# A nanobody against the lipoprotein NlpE

The surface this nanobody covers is a set of strands bordered by loops, where aromatic and aliphatic side chains lie among acidic ones. It belongs to NlpE of Ornithobacterium rhinotracheale, a putative lipoprotein involved in copper resistance.

Target sequence: MKKIILSMAVASLALSACQKKDQKVDETQVTESVATPAVKDYAGEYEGVEPCADCEGMKITLTLNPDNTFVQETEYLGKEINNEFTDKGTYTWNSDGTIVTLTPENAPDQISHFKVEEGKLIQLNADQKVIEGDLADKYILNKK

Starting nanobody: EVQLVESGGGLVQAGGSLRLSCVASGIKIGYFGMAWYRQPPGNERDWVATIQRFYRSYADSVKGRFTVSRDNAKNTLYLQMNSLEPEDTATYYCWDEANQIWGQGTLVTVSS

Backbone model:
């Protein structure tokens, strides 16, 4: 029981039942735990403005959906033409439910990481560590 | 500790080419924006080029001659400089937007 990572509600293991005919006899039959978000009210829309060397800032609007999909809109402020971009894709949780990793469907090699806290997302670097320095607070997206 | 180290500068005749490298250590590059700046002798540091997720951008004075790129597996940012002019003489610095850090610089001298 304690090793079951909670997506939820502790299911006692009253099994699924004999209602299924045969199963899949998948080699990995043991249902393993699903990571449970540490912040329950994580889903929704988040917004912030990140630093930009060649523009006035990057306005990020990031939506996390409960079905593990995301939409990210990026607007490069101060540029007049071709300054808005949209990503879509899926995200996954780390084992303790505190970090999401976003994989864009059209650029799956450009993953990103966010630490999920109450009412905000903290964008992490590629090593999944907090971005440090005088502008560290510019990498926080606040829930709308 | 986090460091950016530029290399590849030197003396070159006008019309020539150089390729600058910026090797990052203590951080991994790839997702966030990075940039090249240059500081001509006796002047302020000027923006040269930026590489972002969705695009690359260049100062008007270098468009068509300079190309920014990066190799995330080697943790390295590059600046390919072609058709160099004496006005390109400067110390070149790389910049990491996410960590707000500068490299130490590499000197490029373009002789006429």
């Amino acid at each position: 029981m304690k090793k079951i990572i909670l997506s939820m509600a502790v299911a006692s293991l009253a099994l699924s039942a004999c209602q299924k005919k045969d199963q899949k006899v998948d080699e990995t039959q043991v249902t393993e735990s699903v990571a449970t978000p540490a912040v329950k009210d994580y889903a929704g829309e988040y917004e912030g403005v990140e630093p930009c060397a060649d523009c006035e800032g990057m306005k990020i609007t990031l939506t996390l959906n409960p079905d593990n999909t995301f939409v990210q809109e990026t607007e490069y402020l101060g540029k007049e033409i071709n300054n808005e971009f949209t990503d879509k894709g899926t995200y996954t949780w780390n084992s303790d439910g505190t970090i999401v990793t976003l994989t864009p469907e059209n650029a799956p090699d450009q993953i990103s990481h966010f630490k999920v806290e109450e009412g905000k997302l903290i964008q992490l670097n590629a090593d999944q560590k907090v971005i440090e320095g005088d502008l560290a607070d510019k990498y926080i997206l606040n829930k709308k | 500790e986090v460091q950016l180290v530029e290399s590849g500068g030197g003396l070159v005749q006008a019309g020539g080419s150089l390729r600058l490298s910026c090797v990052a250590s203590g951080i991994k590059i790839g997702y966030f924006g990075m940039a090249w700046y240059r500081q001509p002798p006796g002047n302020e540091r000027d923006w040269v080029a930026t590489i972002q997720r969705f695009y690359r951008s260049y100062a008007d004075s270098v468009k068509g001659r300079f190309t920014v790129s990066r190799d995330n597996a080697k943790n390295t940012l590059y600046l390919q400089m072609n058709s160099l002019e004496p006005e390109d003489t400067a110390t070149y610095y790389c910049w990491d937007e996410a960590n707000q850090i500068w490299g130490q610089g590499t000197l490029v001298t373009v002789s006429s």

Residues are numbered sequentially along each chain, not by an antibody scheme. All structures and binding effects here are predictions, and experiments might show something different.

At the start, the binder's CDR1 loop lies against target residues Gln110 to Ser112 and Gln123 to Asp127. CDR2 covers the target's Asp54, Tyr76, Phe85 and Asp87, while CDR3 meets its Cys52, Ala53, Leu135 and Tyr139. Each mutant is made from the working design, meaning the best so far, and compared with it.

## CDR1 beside the target's Ser112

Y31F removes a hydroxyl from CDR1, and predicted binding is greatly reduced. The binder's Tyr31 rests against the target's Gln110, Ile111 and Ser112. The mutant cannot be placed reliably, so there are no new contacts to compare. A polar group may matter on this partly polar patch, and tyrosine stays.

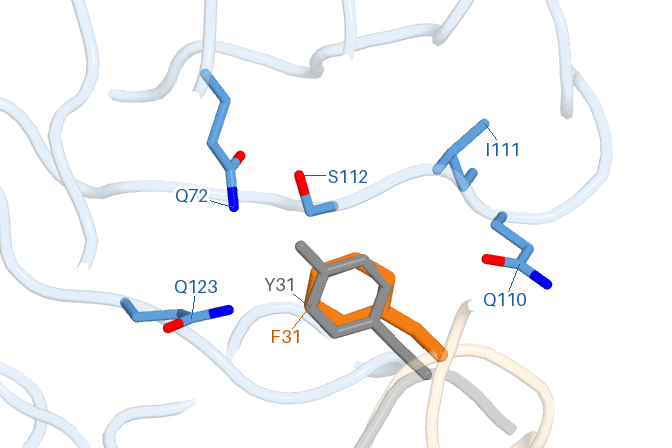
Y31F, with the old side chain in gray, the new one in orange and target residues, including Gln110, Ile111 and Ser112, in blue. These views use one predicted model apiece and draw its polar contacts as dashes; some don't hold up in repeat predictions, and the text doesn't count them.

## CDR2 across the strands

F54Y adds a hydroxyl in CDR2 and brings a large predicted gain. Like phenylalanine, the binder's Tyr54 lies against the target's Tyr76, Phe85 and Asp87, but it also reaches Thr74 and hydrogen-bonds to Asp87. Giving that carboxylate a donor while keeping the ring probably explains the gain. The mutation joins the working design.

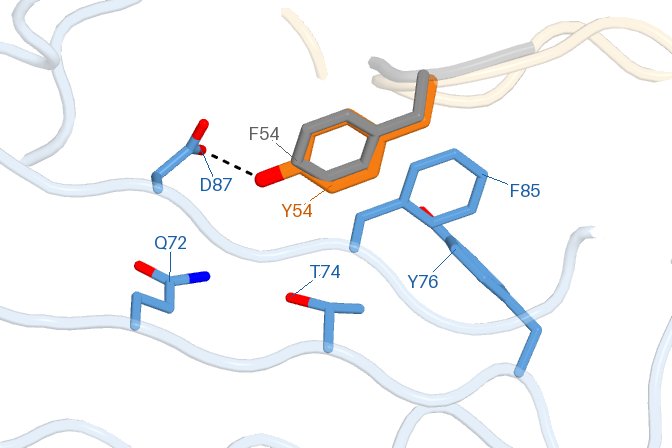
F54Y with target residues Thr74, Tyr76, Phe85 and Asp87.

Next door, Y55G is expected to make a much weaker binder. The binder's Tyr55 hydrogen-bonds to the target's Asp54 and touches its Tyr76, Lys79 and Phe85. Glycine has no side chain to do this and may also loosen the loop, though no dependable model of the complex emerges. The mutation is dropped.

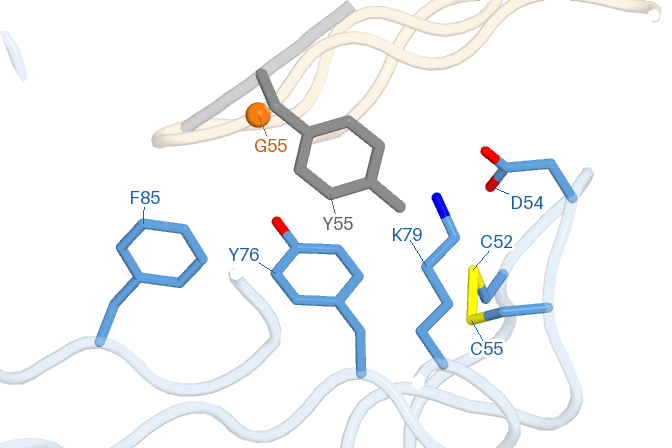
Y55G with target residues Asp54, Tyr76, Lys79 and Phe85.

With Y55H at the same position, predicted binding is improved. The binder's His55 gives up the target's Asp54 and Lys79, lies against Thr74, Tyr76 and Phe85, and hydrogen-bonds to Tyr76 and Asp87. A compact ring that can donate and accept hydrogen bonds seems to suit this spot.

The whole binder also shifts, which may contribute. Its Tyr54 leaves the target's Thr74, Tyr76 and Phe85, while its Tyr37 and Thr50 gain hydrogen bonds to the target's Ala53 backbone and Asp54, respectively. Y55H is carried forward.

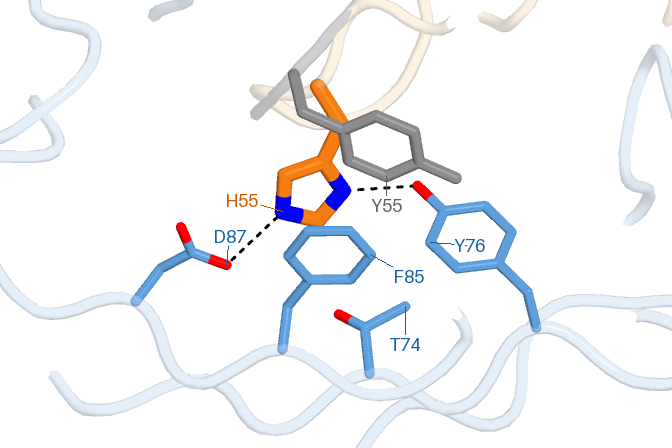
Y55H, with the old binder laid onto the new pose, beside target residues Thr74, Tyr76, Phe85 and Asp87.

## Around the target's Pro51 to Asp54 loop

E97W puts a bulky ring in CDR3 and is predicted to be very harmful. Tryptophan keeps the glutamate's contacts with the target's Pro51, Cys52 and Ala53 and adds Leu135. However, the binder's Tyr37 loses its bond to the target's Ala53, and binder Arg53 loses a salt bridge to target Glu50. Accommodating the ring may disturb these contacts, and the mutant is set aside.

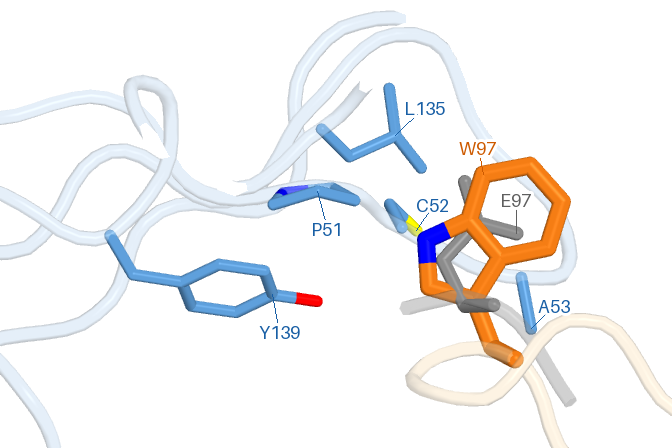
E97W with target residues Pro51, Cys52, Ala53 and Leu135.

E97L tries an aliphatic side chain there, and predicted binding is weaker. Leucine touches the same target residues as glutamate. Elsewhere, binder Tyr54 gains a hydrogen bond to target Asp87, but binder Arg53 parts from target Met58 and Ile60. The cost may be indirect, since the local contacts do not explain it. Glutamate stays.

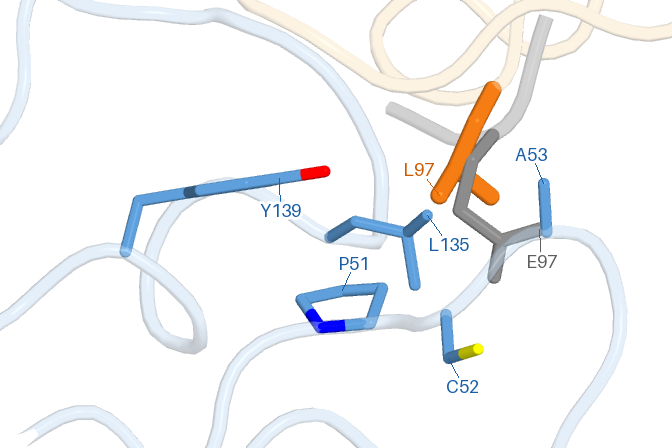
E97L with target residues Pro51, Cys52 and Ala53.

In CDR1, G33I produces a large predicted loss. The binder's Gly33 only grazes the target's Ala53, and the mutant has no trustworthy placement. There may be too little room for isoleucine, or the backbone may need glycine's flexibility. The working design keeps glycine.

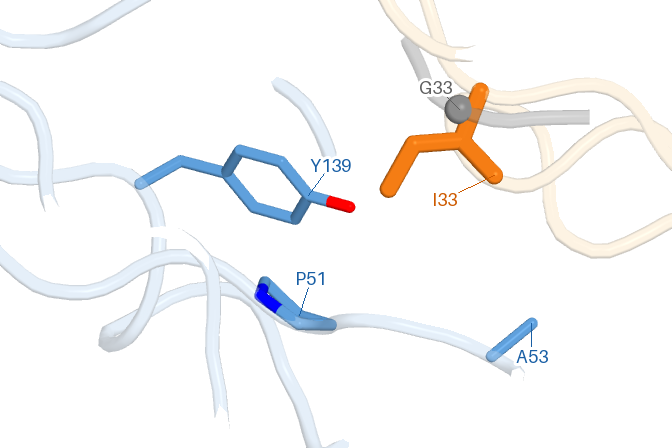
G33I with target residues Pro51, Ala53 and Tyr139.

The CDR2 mutant S57W is expected to be a far weaker binder. The binder's Ser57 hydrogen-bonds to the target's Asp54, whereas tryptophan reaches the target's Tyr76, Lys79 and Phe85 and bonds to the Asn82 backbone. Binder Gln52 also loses its bond to Asp54. The new contacts apparently cannot make up for the polar ones lost, and serine is retained.

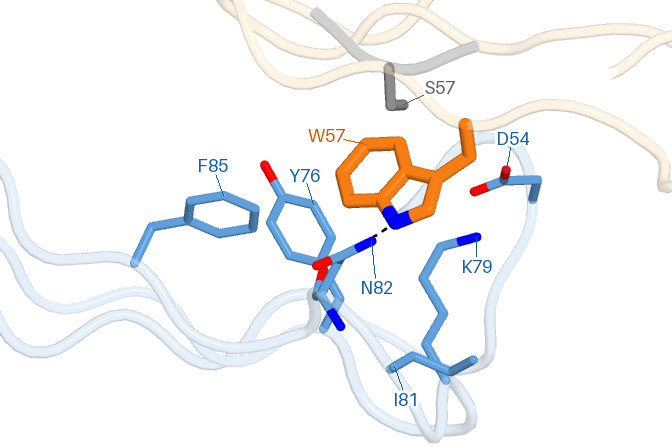
S57W with target residues Asp54, Tyr76, Lys79, Asn82 and Phe85.

## CDR1 near the target's Ser112 and Ala126

Y31T shortens a CDR1 side chain, and predicted binding is stronger. In the working design, tyrosine touches the target's Ile111, Ser112, His113 and Ala126. Threonine keeps Ser112 and hydrogen-bonds to target Gln123, while binder Ile29 gains a backbone-to-backbone bond with target Ala126 and binder Lys28 meets target Asn125. A polar residue without a bulky ring may let the loop settle more closely. Y31T is carried forward.

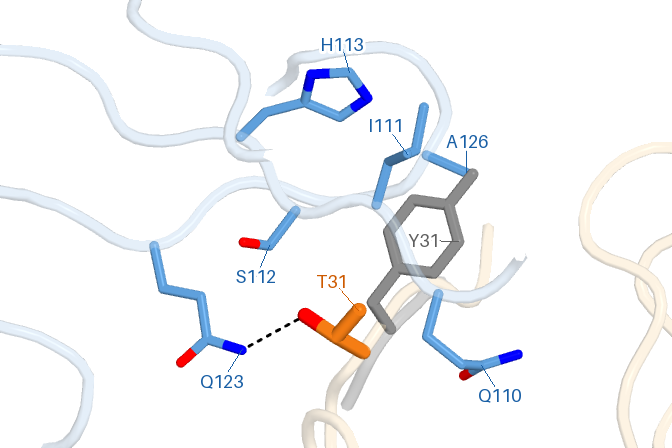
Y31T with target residues Ile111, Ser112, His113, Gln123 and Ala126.

## Facing the target's Ala53 and Asp54

A35S adds a hydroxyl at the end of CDR1 and leaves predicted binding essentially unchanged. Both alanine and serine only brush the target's Ala53, and the hydroxyl finds no partner on the target. Alanine remains in the working design.

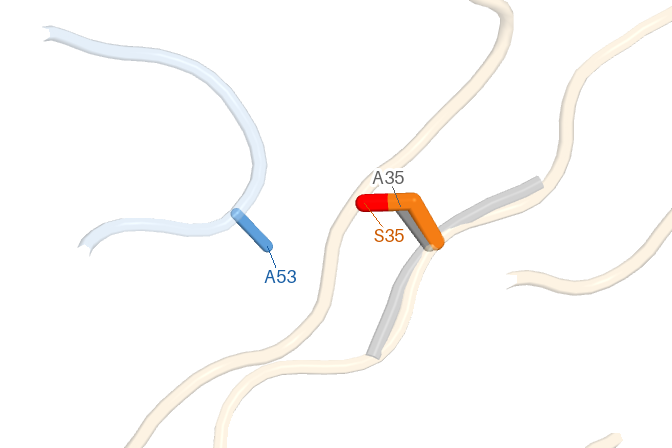
A35S with target residue Ala53.

T50I, in CDR2, is predicted to be harmful. The binder's Thr50 hydrogen-bonds to the target's Asp54. Isoleucine touches that residue and its neighbour Ala53 but cannot make the bond, and binder Ser57 loses its own bond to Asp54. Covering a carboxylate while removing its partners is a likely cost, so threonine stays.

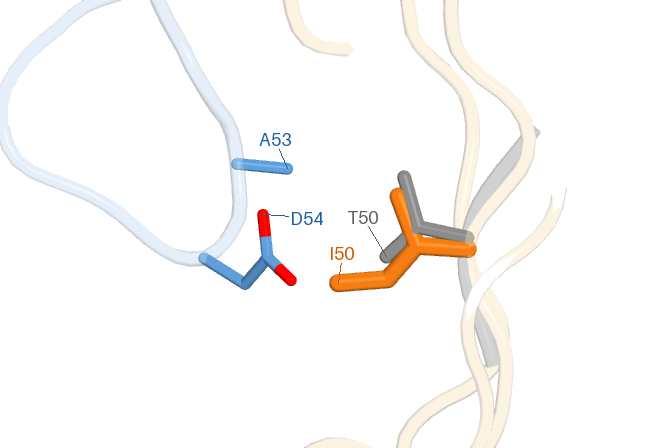
T50I with target residues Ala53 and Asp54.

E97V places a short, branched residue in CDR3, and predicted binding is about the same. Valine meets the target's Pro51, Cys52 and Ala53 as glutamate does. The charge thus appears dispensable, and the contrast with leucine suggests that size or shape matters. The mutation is not adopted.

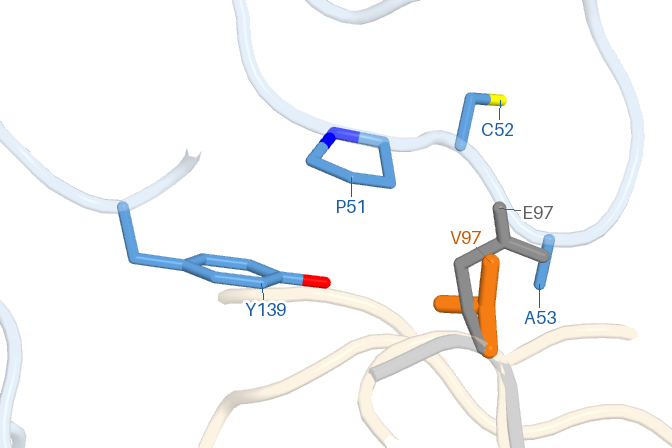
E97V with target residues Pro51, Cys52, Ala53 and Tyr139.

## CDR2 near the target's Pro104

Y54W enlarges a CDR2 ring and is predicted to be harmless, with no clear gain. By now the binder's Tyr54 lies against the target's Asp87, Pro104, Gln110 and Ser112, hydrogen-bonding to Ser112. Tryptophan preserves all this, adds the target's Phe70, Gln72 and Leu102, and bonds to the Gln110 backbone. More contacts need not mean stronger predicted binding, and tyrosine is kept.

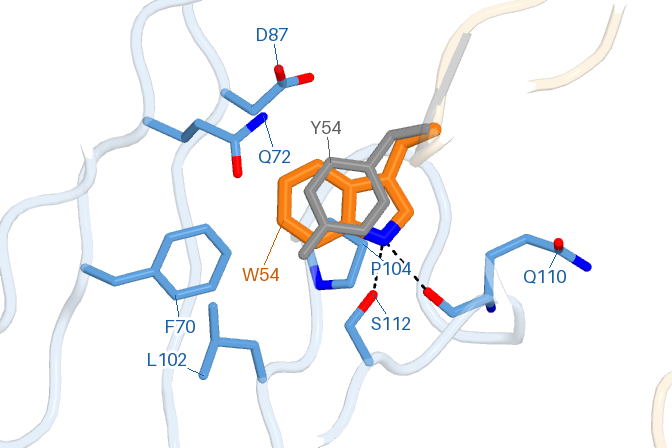
Y54W with target residues Phe70, Asp87, Leu102, Pro104, Gln110 and Ser112.

## The CDR3 and CDR1 flanks

With E97F in CDR3, predicted binding is much weaker. Like tryptophan at this position, phenylalanine adds the target's Leu135 to the existing loop contacts. Meanwhile, binder Lys28, Ile29 and Thr31 lose their contacts with target Asn125, Ala126 and Ser112, respectively. A bulky residue here again seems to unsettle other parts of the interface, and the mutant is discarded.

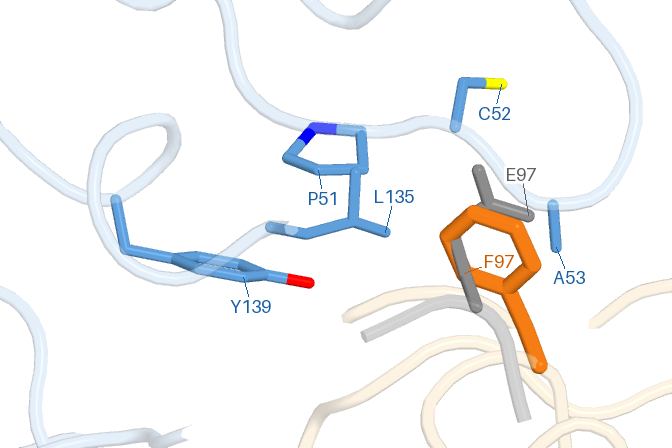
E97F with target residues Pro51, Cys52, Ala53 and Leu135.

G30I adds a side chain in CDR1, and the predicted loss is large. Glycine has only marginal contact with the target's Ala126, and isoleucine does little more. Binder Ile29 loses its backbone bond to Ala126, and binder Phe32 parts from target Leu124. Glycine probably permits a loop shape that supports these contacts, and it stays.

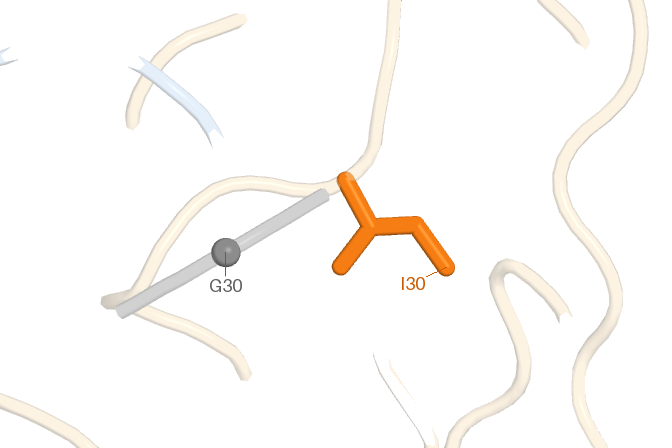
G30I, with the old binder laid onto the new pose.

T31E brings a negative charge into CDR1, with little change in predicted binding. Glutamate still touches the target's Ser112, adds Gln110, and has a backbone hydrogen bond with Gln123 in place of threonine's bond. The position seems to accept different polar, non-aromatic residues. Threonine remains.

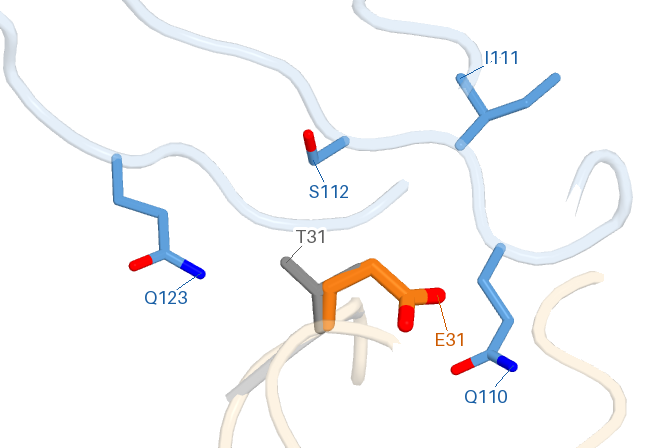
T31E with target residues Gln110, Ile111, Ser112 and Gln123.

## The whole interface

The best design overall carries Y31T/F54Y/Y55H, and its predicted binding is much stronger than that of the starting nanobody.

Final sequence: EVQLVESGGGLVQAGGSLRLSCVASGIKIGTFGMAWYRQPPGNERDWVATIQRYHRSYADSVKGRFTVSRDNAKNTLYLQMNSLEPEDTATYYCWDEANQIWGQGTLVTVSS

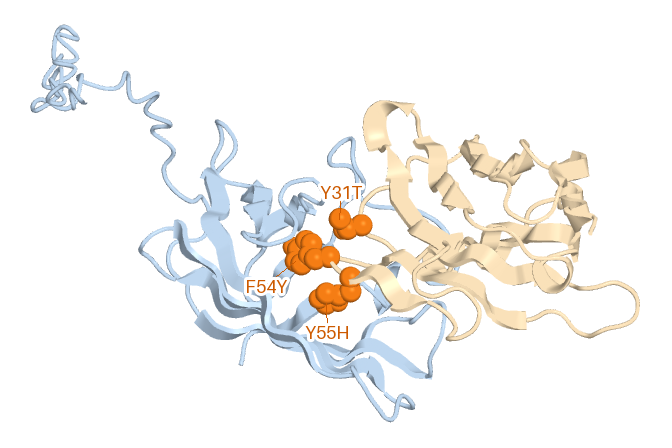
The final complex, with the target in pale blue, the binder in pale orange and the side chains of Y31T/F54Y/Y55H as orange spheres.

Across the target's strands, the predictions favor CDR2 rings that can also hydrogen-bond: tyrosine or tryptophan at binder position 54, and histidine at 55 facing target Tyr76 and Asp87. Beside them, binder Arg53, which was never varied, forms a salt bridge with target Glu50. Around the target's Asp54, the predictions favor the polar partners supplied by binder Thr50, Gln52 and Ser57.

In CDR1, they favor threonine or glutamate at position 31 and glycine over isoleucine at 30 and 33, with the unvaried Phe32 resting against target Leu124, Ile131 and Tyr139. In CDR3, glutamate and valine serve about equally at position 97. The binder changes predicted to be worth avoiding are leucine and especially aromatic rings at 97, phenylalanine at 31, glycine at 55, bulk at the CDR1 glycines, and hydrophobic replacements that deprive the target's Asp54 of its hydrogen bonds.